User: A phenylalanine on a target strand sits at the heart of this site, with a nanobody's hydrophobic side chains gathered around it. The target is the SIS domain of bifunctional phosphoglucose/phosphomannose isomerase from Aquifex aeolicus.

Target sequence: IAKDLTPYKGIVFCGMGGSGIIGSFASKWLEHRSFNKPTFVVKDYTLPPFVDRDYLVFCISYSGNTEETLSNFEEAIGRGIKPLCITSNGKLMERAKEEGCEIYEVPKGFQPRYSLGFMLSKVLNLLGVDKDEL

Starting nanobody: QVQLVETGGGLVQPGGSLRLSCTASGFTFGDYNMNWVRQAPGKGLEWLSLIRGISGSISYADSVKGRFTISRDNAKNTLYLQMNSLQPDDTAVYFCARTSPGNTSPRTFEGAHWGQGTQVTVSS

How do they meet?

Advisor: All structures here are modeled, so every effect on binding is a prediction. Numbering is sequential along each chain, not by an antibody scheme.

The binder's CDR3 loop runs beside that strand, with residues 107, 109 and 111 making backbone hydrogen bonds to target Thr39 or Val41. Binder framework residues Leu45, Phe95 and Trp114 cover the target's hydrophobic patch of Phe40, Pro48, Pro49 and Phe50.

User: The first trial is A112T, at a binder alanine that only grazes target Val41. What happens?

Advisor: It ranks lower than the start, which remains the running best. Threonine finds no lasting contact. Binder Thr108 gains a hydrogen bond to target Glu31, but binder His113 loses one to target Asp44, perhaps because the branched side chain shifts the loop.

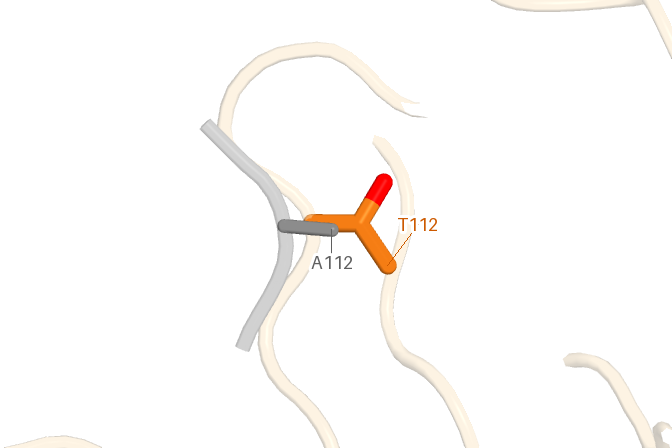
A112T, with the old side chain gray and the new orange; target residues, blue in close-ups, are too distant to appear here. The close-ups each come from a single predicted structure, whose polar contacts are dashed; a bond that most other predictions lack is treated as absent in the text.

User: Binder Arg107 rests against target Asn36 and bonds through its backbone to Thr39. What does R107L do?

Advisor: It is predicted to stabilize the complex and becomes the running best. Leucine keeps both contacts and adds target Pro38, while binder Thr108 gains a hydrogen bond to target Glu31. A compact hydrocarbon probably suits the proline ring better than a long, charged chain does.

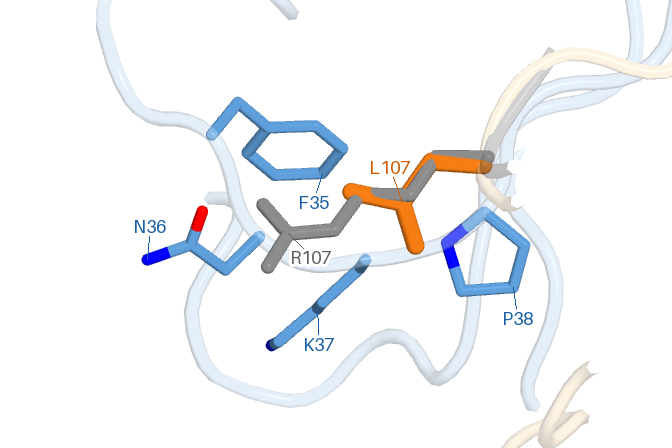
R107L beside target Asn36, Lys37 and Pro38.

User: And T108S, at the threonine now bonded to target Glu31?

Advisor: That is a predicted loss, so threonine stays. Serine bonds to target Ser27 instead, and binder Phe109 picks up target Pro38. The missing methyl group may leave this spot less well filled.

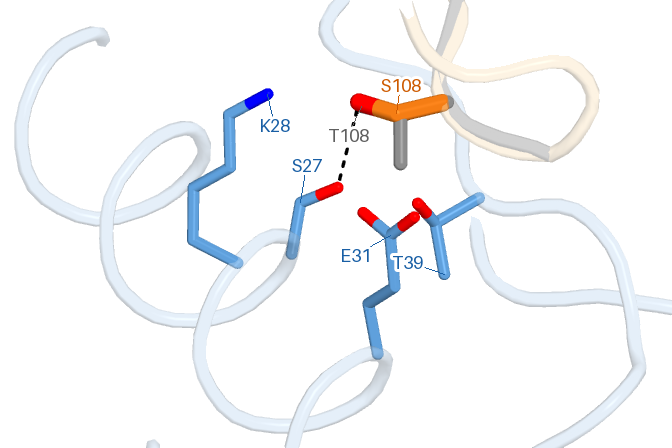
T108S among target Ser27, Lys28, Glu31 and Thr39.

User: How about S57T+L107Y+T108I? Binder Ser57 in CDR2 has no stable contact, Leu107 meets target Asn36 and Pro38, and Thr108 bonds to target Glu31.

Advisor: It ranks about level and is not carried forward. Thr57 has no partner either, tyrosine lies against target Asn36 and Lys37, and isoleucine covers target Ser27, Lys28 and Glu31. Among other shifts, binder Gln39 loses its hydrogen bond to target Tyr55. Gains and losses may cancel, but the substitutions cannot be judged separately.

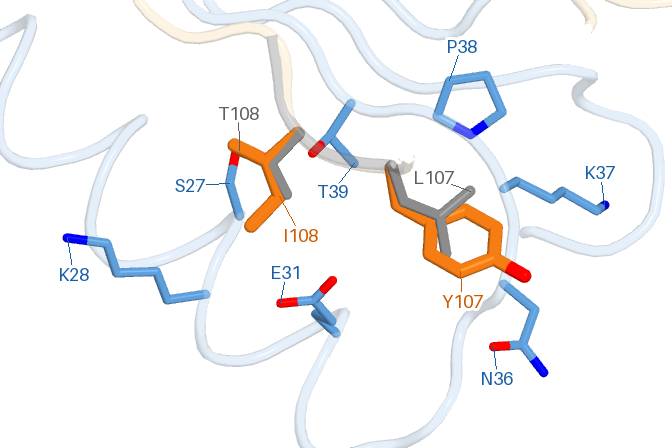
L107Y+T108I with target Ser27, Glu31, Asn36 and Lys37.

User: Take T108K+E110T+G111L. Besides replacing the threonine at target Glu31, it changes binder Glu110, which hydrogen-bonds to target Ser24, touches Val41 and forms a salt bridge with Lys43. Binder Gly111 pairs with the backbone of target Val41.

Advisor: It underperforms badly in silico and is dropped. The nanobody cannot be placed reliably, so there are no new contacts to read. Removing an acid and adding a lysine near the target's lysines could be responsible, as could the bulk at 111.

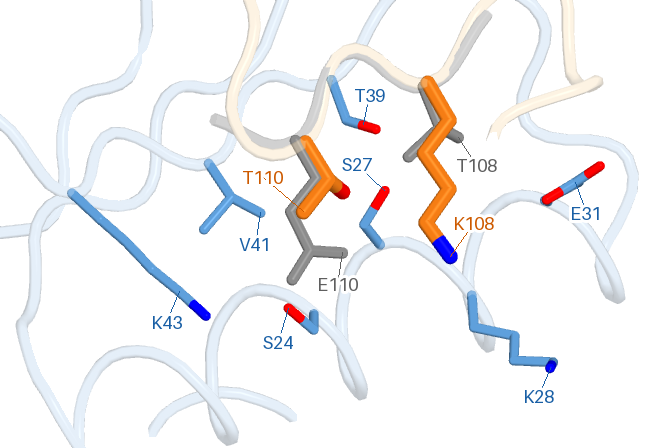
T108K+E110T near target Ser24, Lys28, Glu31 and Lys43.

User: What about E110A alone, at the glutamate that meets target Ser24, Val41 and Lys43?

Advisor: The predicted loss is large, and glutamate stays. No dependable binding arrangement emerges. Alanine can supply neither the side-chain hydrogen bond nor the salt bridge, which suggests that the carboxylate anchors the loop.

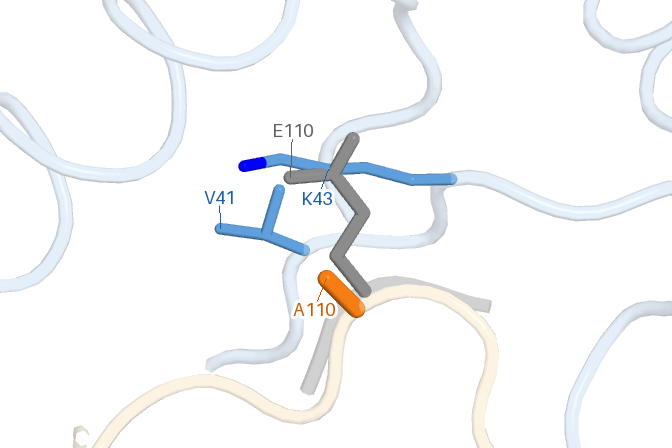
E110A near target Val41 and Lys43, with the old binder overlaid on the new pose.

User: L107S changes the leucine lying against target Asn36 and Pro38. How does it fare?

Advisor: It ranks far lower and is set aside. Serine retains only the backbone bond to target Thr39, and the bonds from binder Gln39 to target Tyr55 and binder Thr108 to target Glu31 disappear. Backbone pairing here apparently needs support from side-chain packing.

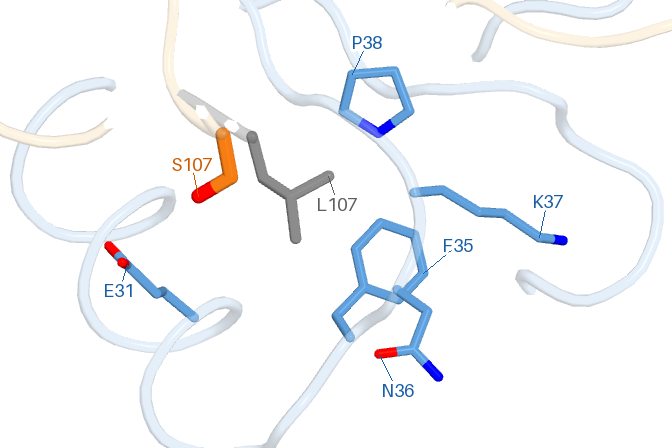
L107S beside target Phe35, Asn36 and Pro38.

User: And L107D+T108L+E110L, where the old residues meet target Pro38, Glu31 and Lys43, respectively?

Advisor: It is predicted to destabilize the complex severely, leaving the running best unchanged. The model offers no trustworthy placement. Losing binder Glu110 could suffice, so this says little about the other two substitutions.

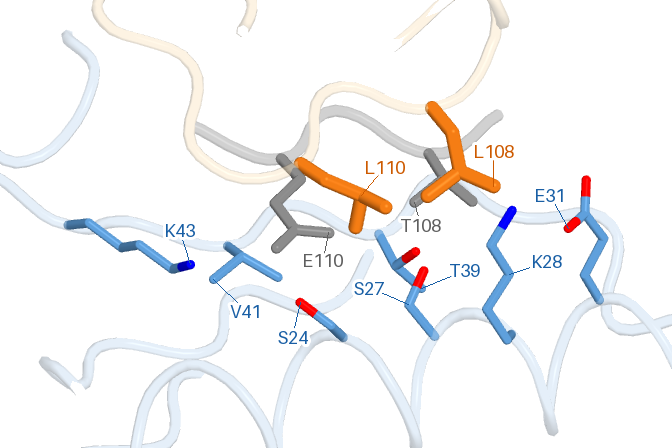
T108L+E110L near target Ser27, Glu31, Val41 and Lys43.

User: Binder Ser105 and Thr108 both hydrogen-bond to target Glu31, while binder Glu110 pairs with target Lys43. What comes of S105R+T108Y+E110W?

Advisor: A large predicted loss, and none of it is kept. The interface is too uncertain to describe. Two big aromatic rings might crowd the site, but the missing carboxylate is again a simpler explanation.

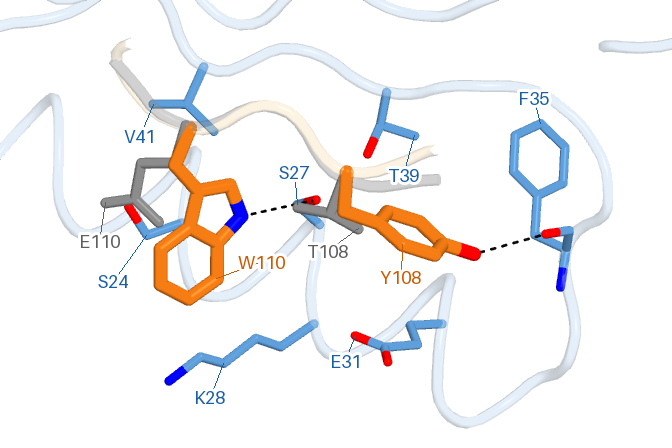
T108Y+E110W with target Ser24, Lys28, Glu31 and Val41.

User: R52S+I58T+L107G changes two CDR2 residues without lasting target contacts, plus the leucine on target Asn36 and Pro38. Where does it land?

Advisor: Far lower than the running best, which stands. Glycine keeps just the backbone bond to target Thr39. Binder Ser105 and Thr108 both release target Glu31, the threonine turning to target Ser27. Lost packing and a looser loop would fit the L107S result, though the CDR2 substitutions may contribute.

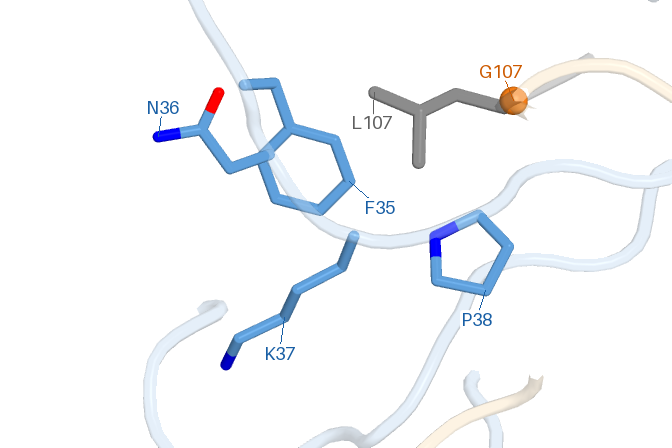
L107G beside target Asn36, Lys37 and Pro38.

User: Consider S105R+T108H+F109M. The first two positions bond to target Glu31; binder Phe109 leans on target Phe40 and pairs with the backbone on either side of it.

Advisor: It underperforms by a wide margin in silico and is discarded. Arginine forms a salt bridge with target Glu31 and a bond to Ser27, histidine contacts target Glu31 and Thr39, and methionine preserves the phenylalanine's contacts. However, binder Gln39 loses target Tyr55, and packing fades between binder Leu107 and target Asn36 and between binder Glu110 and target Lys43. The new contacts may come at the expense of the overall fit.

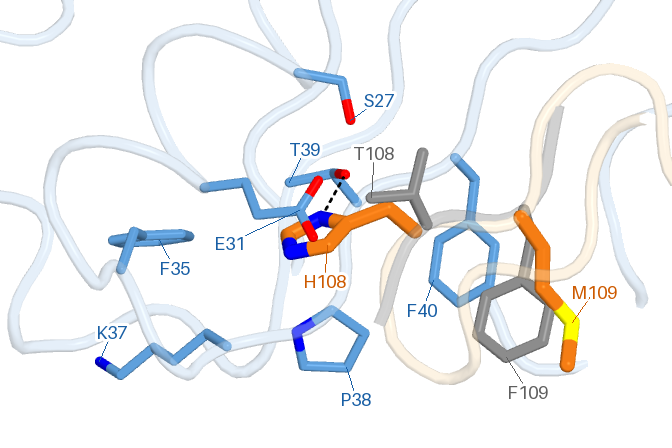
T108H+F109M with target Glu31, Thr39 and Phe40.

User: T108V swaps the hydroxyl at the position bonded to target Glu31 for a methyl. What is predicted?

Advisor: It outperforms the running best in silico and replaces it. Valine nestles against target Ser27 and Glu31, while binder Leu107 adds target Lys37 and binder Phe109 adds target Pro38. Even polar residues have carbon atoms to pack against, and covering them seems worth more here than the hydrogen bond.

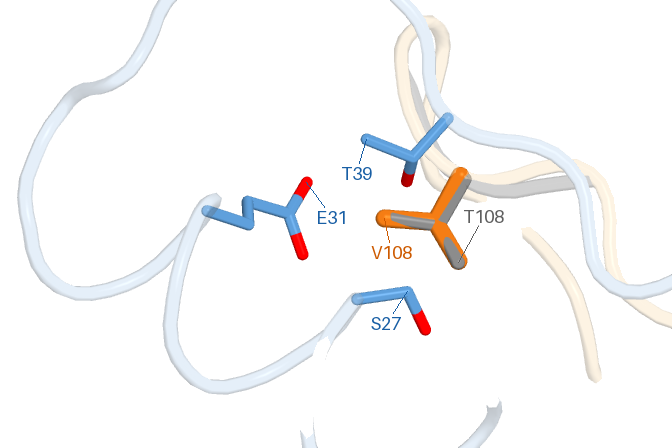
T108V among target Ser27, Glu31 and Thr39.

User: What of I54S+S55G+P106R? None of these binder residues, two in CDR2 and one in CDR3, consistently touches the target.

Advisor: It is a predicted gain, and all three join the running best. The new residues make no persistent target contact either, so the contacts do not explain the result, and no single substitution can take the credit.

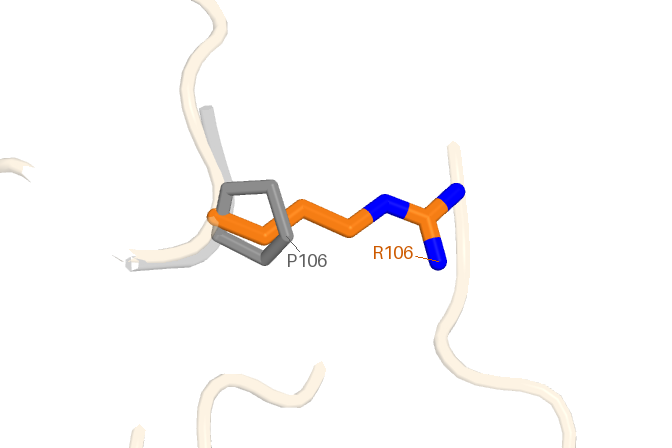
P106R, with no target residue near enough to draw.

User: In this design, binder Leu107 touches target Asn36 and keeps its backbone bond to Thr39. What does L107A do?

Advisor: It ranks lower, so leucine remains. The backbone bond survives, but the Asn36 contact goes, along with binder Glu110's packing against target Lys43 and binder His113's bond to target Asp44. Like serine and glycine, alanine is probably too short.

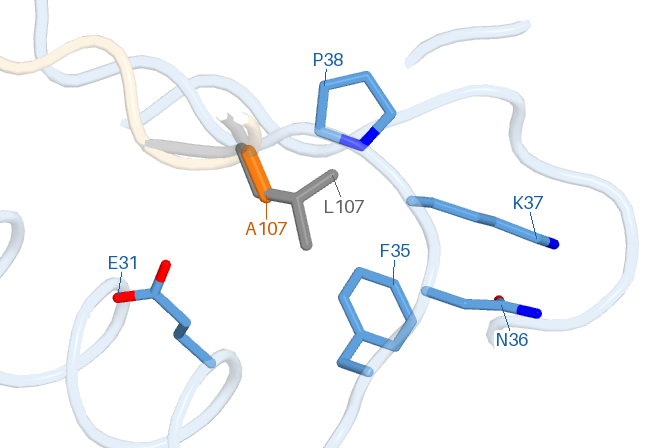
L107A beside target Phe35, Asn36 and Pro38.

User: And G111D, at the glycine paired with the backbone of target Val41?

Advisor: The prediction is essentially unchanged, and glycine is retained. Aspartate keeps the backbone bond, although binder Glu110's packing against target Lys43 and binder His113's bond to target Asp44 are lost. The position appears able to hold a side chain without profiting from this one.

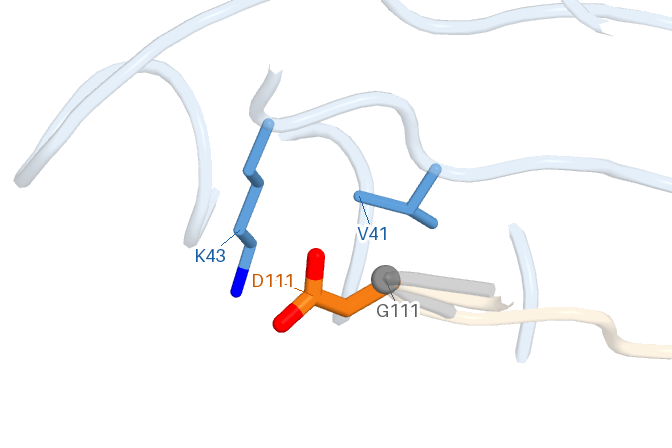
G111D near target Val41 and Lys43.

User: How does L107F+F109V+E110N compare? The leucine touches target Asn36 and the phenylalanine target Phe40, while the glutamate by now has salt bridges to both target Lys28 and Lys43.

Advisor: It ranks far lower and is not adopted. No convincing complex is modeled. Asparagine can form hydrogen bonds but offers the lysines no charge, a plausible cause given E110A, although the other substitutions may add to the loss.

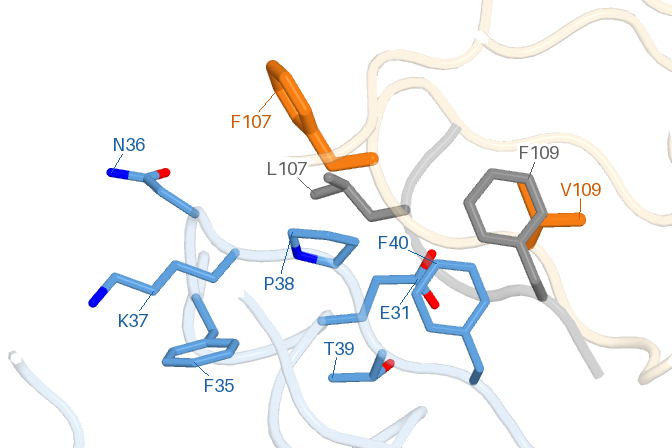
L107F+F109V with target Asn36, Pro38 and Phe40.

User: What happens with G111I, again at the backbone partner of target Val41?

Advisor: It is predicted to destabilize the complex greatly, so glycine stays. The binder's placement becomes unreliable. Since aspartate is tolerated, the trouble may be isoleucine's hydrophobic bulk, which branches right beside the paired backbone.

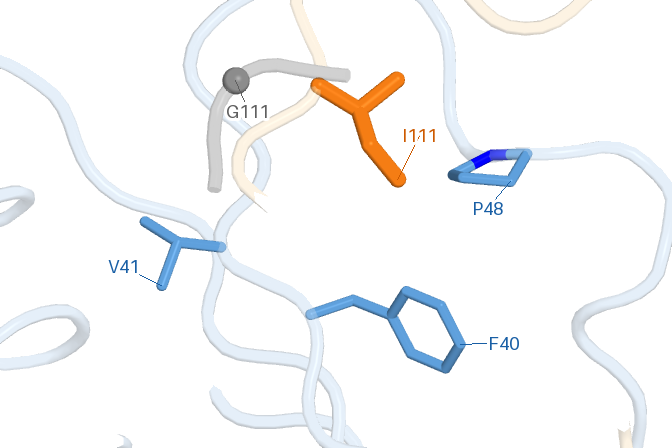
G111I near target Phe40, Val41 and Pro48.

User: Binder Val108 sits against target Ser27 and Glu31. What about V108N?

Advisor: That brings a large predicted loss, and valine is kept. Asparagine trades the packing for a hydrogen bond to target Ser27. Binder Leu107 regains target Pro38, but binder Phe109 loses its backbone bond to target Val41, and binder Glu110 loses its salt bridge to target Lys28 and its packing against Lys43. The polar side chain may pull the loop out of alignment.

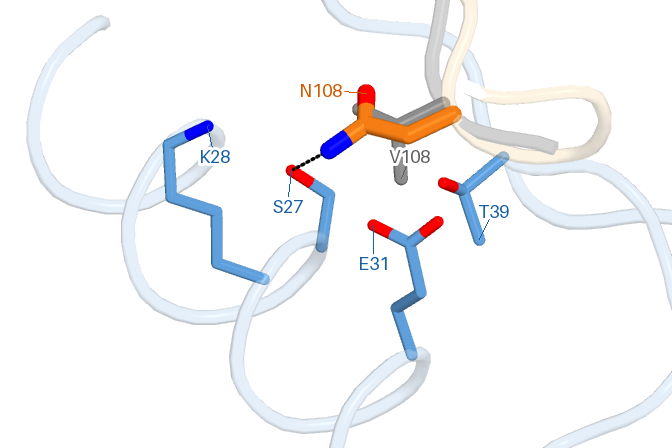
V108N among target Ser27, Lys28, Glu31 and Thr39.

User: Which design is best overall, and what does this target want?

Advisor: The best carries I54S+S55G+P106R+R107L+T108V. It ranks far higher than the start, with a confidently predicted interface.

Final sequence: QVQLVETGGGLVQPGGSLRLSCTASGFTFGDYNMNWVRQAPGKGLEWLSLIRGSGGSISYADSVKGRFTISRDNAKNTLYLQMNSLQPDDTAVYFCARTSPGNTSRLVFEGAHWGQGTQVTVSS

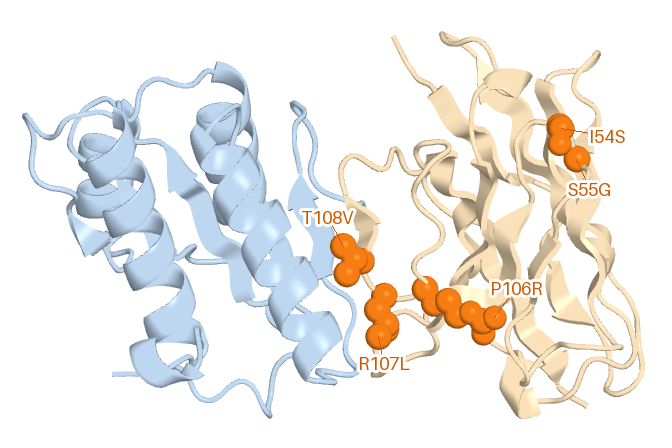
The whole final complex, target pale blue and binder pale orange, with side chains that differ from the start as orange spheres.

The predictions favor a CDR3 backbone paired with target Thr39 and Val41 and braced by three binder side chains. Position 110 calls for glutamate, facing target Ser24, Lys28 and Lys43; every trial replacing it ranks far lower. Position 107 favors leucine, large enough to pack around target Asn36. Position 108 favors a compact hydrophobic residue, valine, against target Ser27 and Glu31.

The best model also covers the target's Phe40 patch with binder Leu45, Phe95, Phe109 and Trp114, and keeps hydrogen bonds from binder Gln39, Ser105 and His113, though no trial isolates these residues. The predictions argue against removing the charge at 110, shrinking 107, placing serine or asparagine at 108, or putting a bulky branched residue such as isoleucine at 111.